Interviewer: The target is a DNA starvation/stationary phase protection protein from Erysipelotrichaceae.

Target sequence: MNTIEKLNTLLASQEVFASNLQTYHWYIKGKQFFTLHPQLEDLYDAMRDDFDETAELILMLEGAPAATLSDFVRLSSIKEAPSVYMSDDEVLAEVKKGYEELINQVLSLKKESDSELVSIKLDDMLTSYAKNVWMISQASR

Starting binder: MSRSERFFNFLMRIMRRLAEDLGVSDEEFERFYDRMLDLYENDKEFADLMDEDNFDFAEFMKYLQ

Computed backbone of the complex, before any changes:
């Protein structure tokens, strides 16, 4: 899979994950609701910013970013969340898994990218996603 | 420098950025780095994980706990 194809997989996965974060924001239940409900909103807003940045990287490399909902679902390595109530612990586990998948995709891109600009932006995403995984791990102790 | 060593150094650079974002002291990060370096040099499973083709972030996180 070439760099543009991997960036489109990342783009699609970021969009599906952002949608999942919004679903979790709506459907979360449990003791951590007051803390997690607003945090989930912040997370999907930040993920949509990363989604836009990924599309811009594709365009800068003269690629064509995927742009339809059906393309995002088809290309994403992250599956859509179901429209059901979930406990706070279940939401945290799913959010952690989503960030871990995105981290692995970013690392795969870093291995193959020769562009310094792309590499800098991927490092920013990697650091952000790793921070979220670490924070969730502390919350789940 | 081997490919695995370059990847380890890259990963430690990312961990330093994370530590700075979290307000971790330089002293605390240095202890973390020393522990990771000891694992890289002396733990076969950890060293194998630092091969880019084998790396998985969820597995790496187990060493941070």
């Amino acid at each position: 899979m070439n760099t543009i194809e991997k960036l489109n997989t990342l783009l699609a996965s970021q969009e599906v994950f952002a949608s999942n974060l919004q679903t979790y924001h709506w459907y979360i239940k449990g003791k951590q609701f007051f803390t997690l409900h607003p945090q989930l909103e912040d997370l999907y807003d930040a993920m949509r910013d990363d989604f836009d940045e990924t599309a811009e990287l594709i365009l800068m490399l003269e690629g064509a970013p995927a742009a339809t909902l059906s393309d995002f679902v088809r290309l994403s390595s992250i599956k859509e969340a179901p429209s059901v109530y979930m406990s706070d612990d279940e939401v945290l586990a799913e959010v952690k898994k989503g960030y871990e998948e995105l981290i692995n995709q970013v690392l795969s891109l870093k291995k193959e990218s020769d562009s310094e600009l792309v590499s800098i932006k991927l490092d920013d995403m990697l650091t952000s996603y790793a921070k979220n995984v670490w924070m969730i791990s502390q919350a789940s102790r | 420098m081997s490919r695995s060593e370059r990847f380890f150094n890259f990963l430690m650079r990312i961990m330093r950025r994370l530590a700075e974002d979290l307000g971790v002291s330089d002293e605390e990060f240095e202890r973390f780095y020393d522990r990771m370096l000891d694992l890289y040099e002396n733990d076969k499973e950890f060293a194998d994980l630092m091969d880019e083709d084998n790396f998985d972030f969820a597995e790496f996180m187990k060493y941070l706990q």

Designer: The structures and changes in binding described here are all predicted, not measured.

Interviewer: What does M15L do in the first round?

Designer: It is expected to hurt, so the starting design stays. Position 15 lies in the binder's first helix, and neither methionine nor leucine keeps a steady hold on the target. The contacts don't explain the loss.

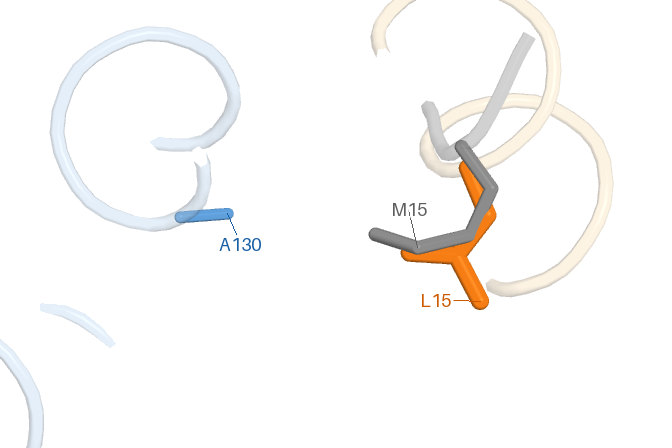
M15L near target Ala130, with the old side chain in gray, the new one in orange and the target in blue. In every panel, a dashed line is a polar contact in that particular model; the text follows the consensus of the predictions, so the two can differ.

Interviewer: What about F10Y, in the same helix?

Designer: That swap is expected to help, and it is carried forward. Binder Phe10 rests against target Leu107, Lys110 and Leu126. Tyrosine keeps the latter two and trades Leu107 for contact with Asp123, including a hydrogen bond. Its hydroxyl probably gives the carboxylate a partner while the ring preserves much of the packing.

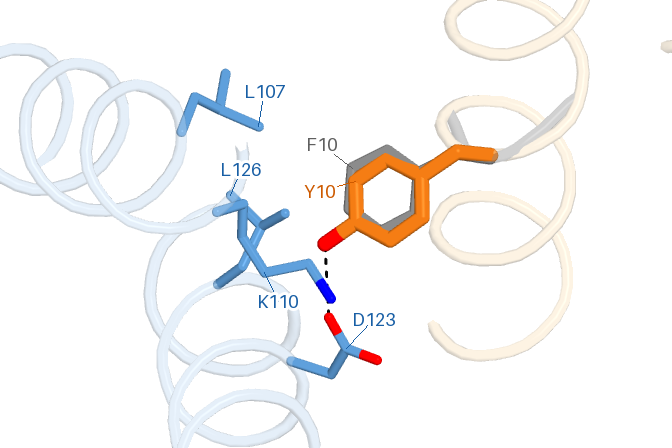
F10Y with target Leu107, Lys110, Asp123 and Leu126.

Interviewer: With Tyr10 in the binder, how does L18Y fare?

Designer: It is expected to hurt badly and is dropped. Leu18, in the binder's first helix, sits against target Ala130 and Lys131. With tyrosine there is no reliable bound arrangement to inspect. The ring may be too large for the space, but that is an inference.

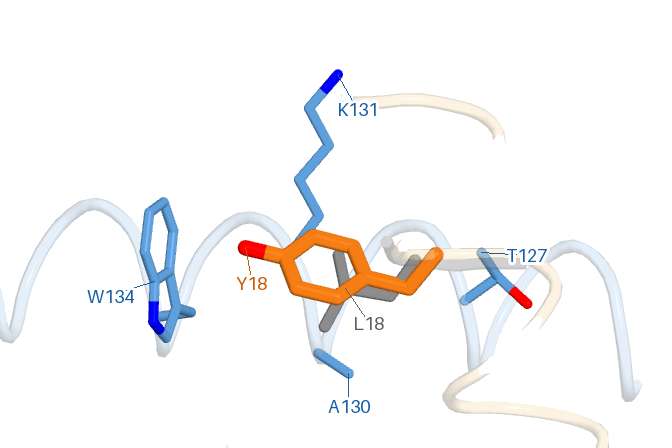
L18Y with target Thr127, Ala130, Lys131 and Trp134.

Interviewer: And R17N, next door?

Designer: This one is expected to hurt, so arginine stays. Binder Arg17 forms a salt bridge with target Asp124 and lies against Thr127. Asparagine, shorter and uncharged, only grazes Thr127, which suggests that reach and positive charge matter here.

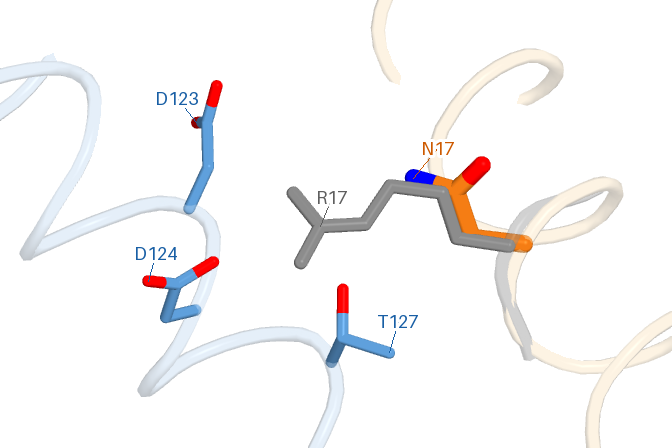
R17N with target Asp123, Asp124 and Thr127.

Interviewer: What happens with M15E?

Designer: It is expected to hurt a great deal and is discarded. In the best design so far, binder Met15 just brushes target Ala130, whereas glutamate makes no lasting contact. Elsewhere, binder Tyr10 regains target Leu107 and binder Met61 loses target Trp134. A charge may be costly in these fairly nonpolar surroundings, though the contacts alone don't explain so large a loss.

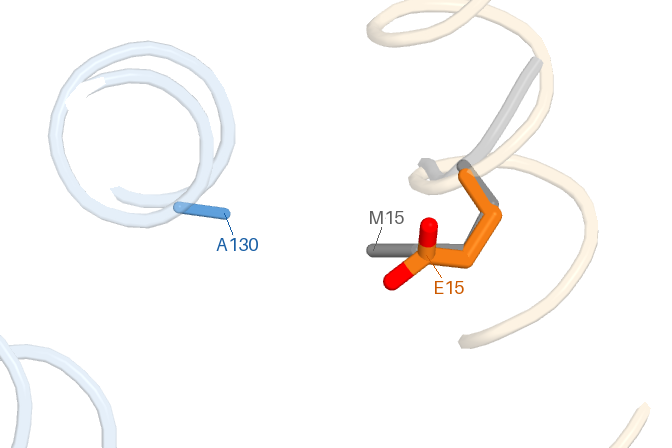
M15E near target Ala130.

Interviewer: How does L18A compare?

Designer: It is expected to help, and it joins F10Y in the best design so far. Alanine keeps leucine's contacts with target Ala130 and Lys131. Binder Met15 and Ala19 now reach target Trp134, and binder Leu22 reaches target Met135, although binder Met61 loses Trp134. A small side chain may let the helix settle closer, which would also fit the tyrosine result.

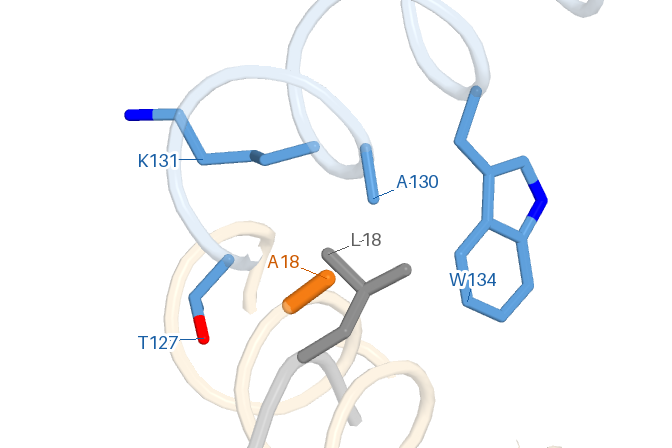
L18A with target Thr127, Ala130, Lys131 and Trp134.

Interviewer: What does E52P do on that background?

Designer: It is expected to make little difference and isn't kept. Glutamate and proline both lean on target Lys111 from this binder loop, so the negative charge at position 52 seems dispensable.

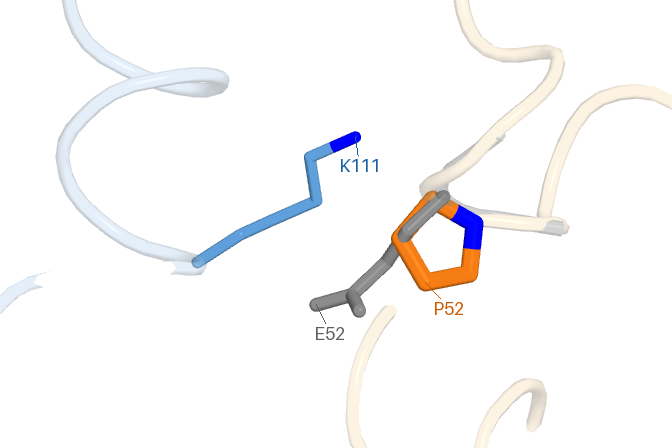
E52P beside target Lys111.

Interviewer: And the paired swaps F55L/F57L?

Designer: Together they are expected to hurt severely, so both phenylalanines stay. In the binder's loop, Phe55 covers target Leu107, while Leu55 meets target Lys111 instead. In its fourth helix, Phe57 spans target Ile103, Ala130 and Val133. Leucine there touches Ile103 and Leu107, keeping the backbone hydrogen bond to target Asn104. Binder Ala18 also loses Ala130, while binder Leu64 gains target Trp134. The rings probably fill this nonpolar surface better, but neither swap can be blamed alone.

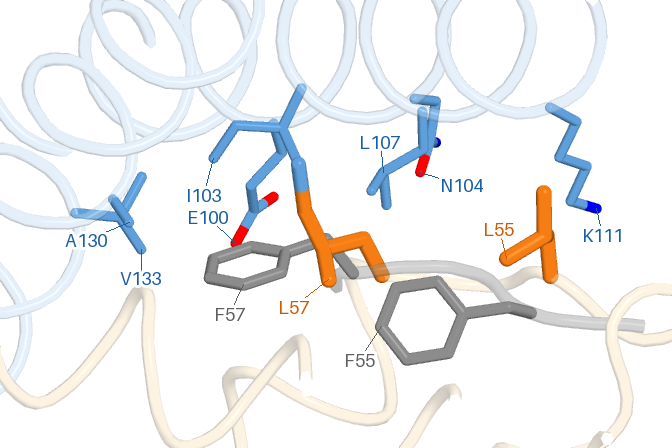
F55L/F57L with target Ile103, Asn104, Leu107, Lys111, Ala130 and Val133.

Interviewer: What about R31A, in the binder's second helix?

Designer: Predicted binding stays about level, and the swap is left behind. Neither arginine nor alanine has a stable contact with the target from there.

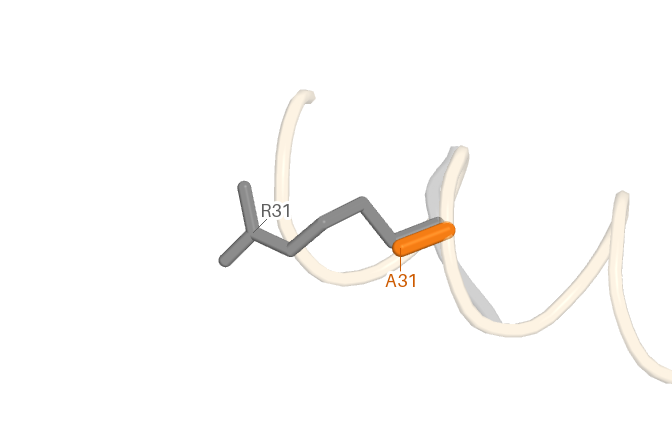
R31A, with no target residue near enough to draw.

Interviewer: How does the round with I14V/M15L go?

Designer: The pair is expected to hurt and is set aside. Ile14, in the binder's first helix, touches target Asp123 and Leu126, but the shorter valine reaches only Leu126. Binder position 15 meets target Trp134 with either side chain. Binder Ala18 also loses target Ala130, and binder Asp56 loses its hydrogen bond to target Asn104. Thinner packing at position 14 is a plausible cause, though this round doesn't separate the swaps.

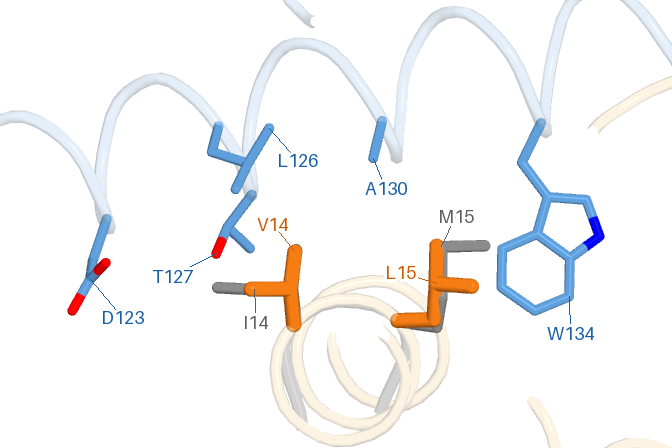
I14V/M15L with target Asp123, Leu126, Thr127, Ala130 and Trp134.

Interviewer: And S4D?

Designer: No real change is expected, so serine remains. Near the start of the binder's first helix, neither residue consistently engages the target.

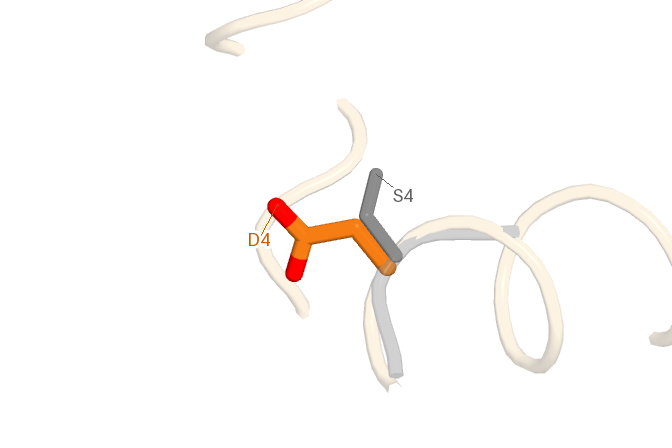
S4D, with no target residue close enough to show.

Interviewer: What comes of D21E?

Designer: It is expected neither to help nor to hurt, and isn't adopted. Asp21, in the binder's first helix, already lies against target Lys131. The longer glutamate keeps that contact and adds a salt bridge. Such pairs often gain little when water competes for both charges, which may be the case here.

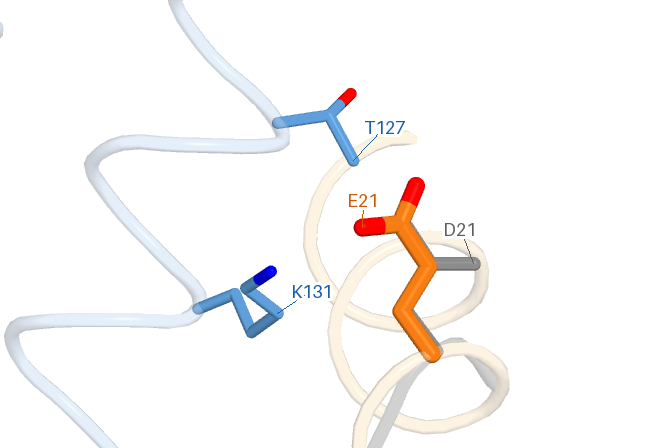
D21E with target Thr127 and Lys131.

Interviewer: What about M15L alone, now that the binder carries F10Y/L18A?

Designer: This time it is expected to be roughly neutral, and methionine stays. Both residues rest on target Trp134, though with leucine, binder Ala18 loses target Ala130. The contrast with the first round shows that a swap's effect can depend on the surrounding sequence. It also points to I14V as the liability in I14V/M15L, at least in that pairing.

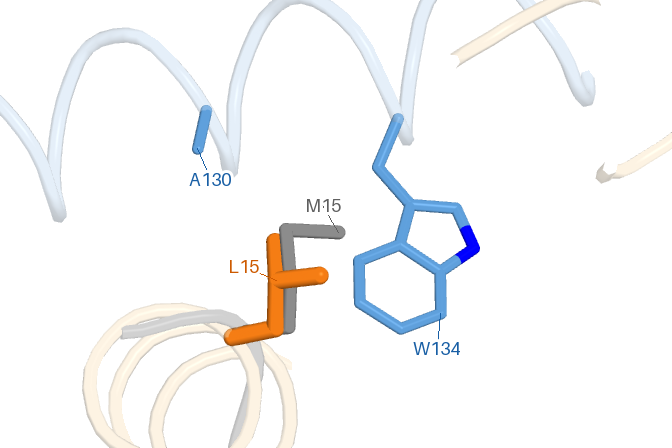
M15L with target Ala130 and Trp134.

Interviewer: How about E30Q?

Designer: Binding is expected to be much the same, so it isn't retained. This position in the binder's second helix has no persistent target contact, with or without its charge.

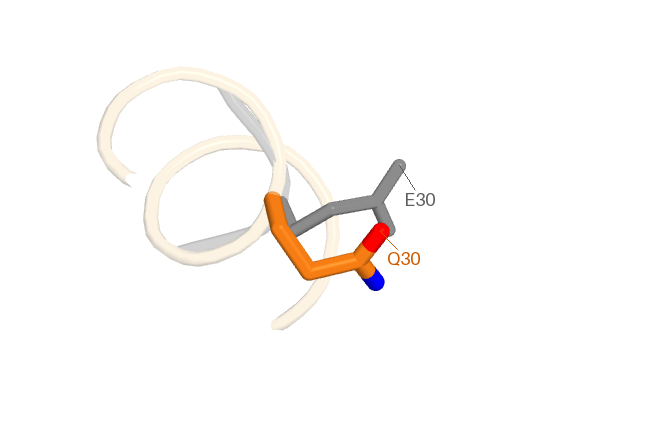
E30Q, with no target residue within drawing range.

Interviewer: What does M15L/M61S do?

Designer: The combination is expected to help and becomes the best design so far. Binder Leu15 keeps methionine's contact with target Trp134. In the binder's fourth helix, Met61 lies against target Val133, whereas serine forms a hydrogen bond with target Glu100. Binder Leu64 gains contact with Trp134 and a backbone hydrogen bond to target Gln138, while binder Phe57 loses target Ala130.

Since M15L alone is neutral on this background, M61S appears to drive the gain, at least alongside Leu15. A small hydroxyl side chain suits the carboxylate and may let the helix shift into a better fit.

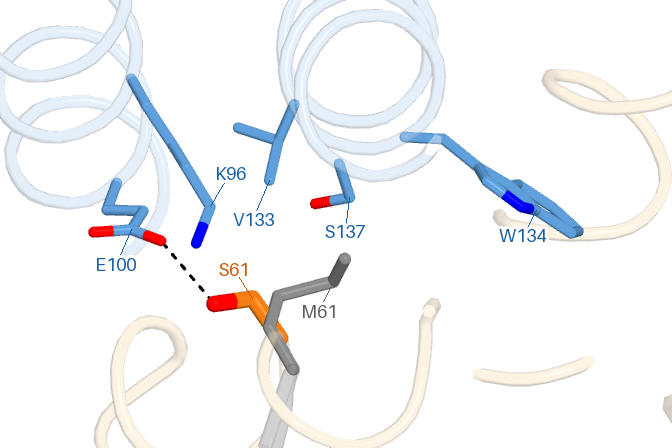
M61S with target Lys96, Glu100, Val133, Trp134 and Ser137.

Interviewer: And D21G/Q65N on top of that?

Designer: The pair is expected to leave binding about where it is, and neither swap is kept. Binder Asp21 now only skims target Thr127 and Lys131, and glycine skims just Lys131. At the binder's tail, glutamine and asparagine both make glancing contact with target Ser137, Gln138 and Arg141. There seems to be little to lose at either position.

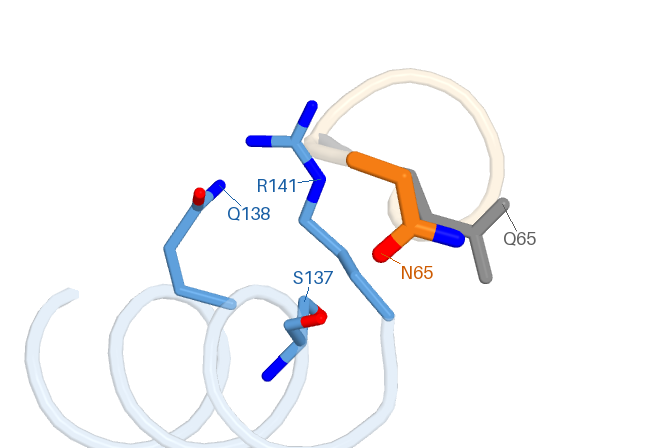
Q65N with target Ser137, Gln138 and Arg141.

Interviewer: Which design comes out best overall?

Designer: The one carrying F10Y/M15L/L18A/M61S. It is predicted to bind far better than the start, and its interface is modelled with confidence.

Final binder: MSRSERFFNYLMRILRRAAEDLGVSDEEFERFYDRMLDLYENDKEFADLMDEDNFDFAEFSKYLQ

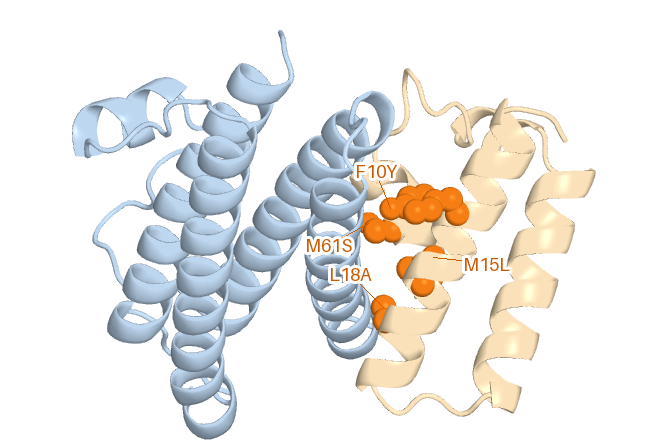
The final complex, with the target in pale blue, the binder in pale orange and the side chains changed by F10Y/M15L/L18A/M61S as orange spheres.

Interviewer: So what does this target want from a binder?

Designer: The predictions favor nonpolar packing bordered by partners for the target's acidic residues. In the binder's first helix, that means tyrosine at 10 for target Asp123, arginine at 17 for target Asp124, and probably isoleucine's full bulk at 14. Position 18 does best small, as alanine. Binder Leu15, Ala19, Leu22, Phe29, Phe32 and Leu64 form a nonpolar cluster around target Trp134.

Further along the binder, the predictions favor keeping the aromatic pair Phe55 and Phe57 over target Leu107, Ile103 and Val133, with a small hydrogen-bonding residue at 61 facing target Glu100. Binder Asp53 and Asp56 pair with target Lys111 and Asn104 respectively, though no swap tests them.

They disfavor a bulky ring at binder position 18, a negative charge at 15, a short neutral residue at 17, and leucines at both 55 and 57. The swaps at 4, 21, 30, 31, 52 and 65 barely move predicted binding, even when one adds a salt bridge.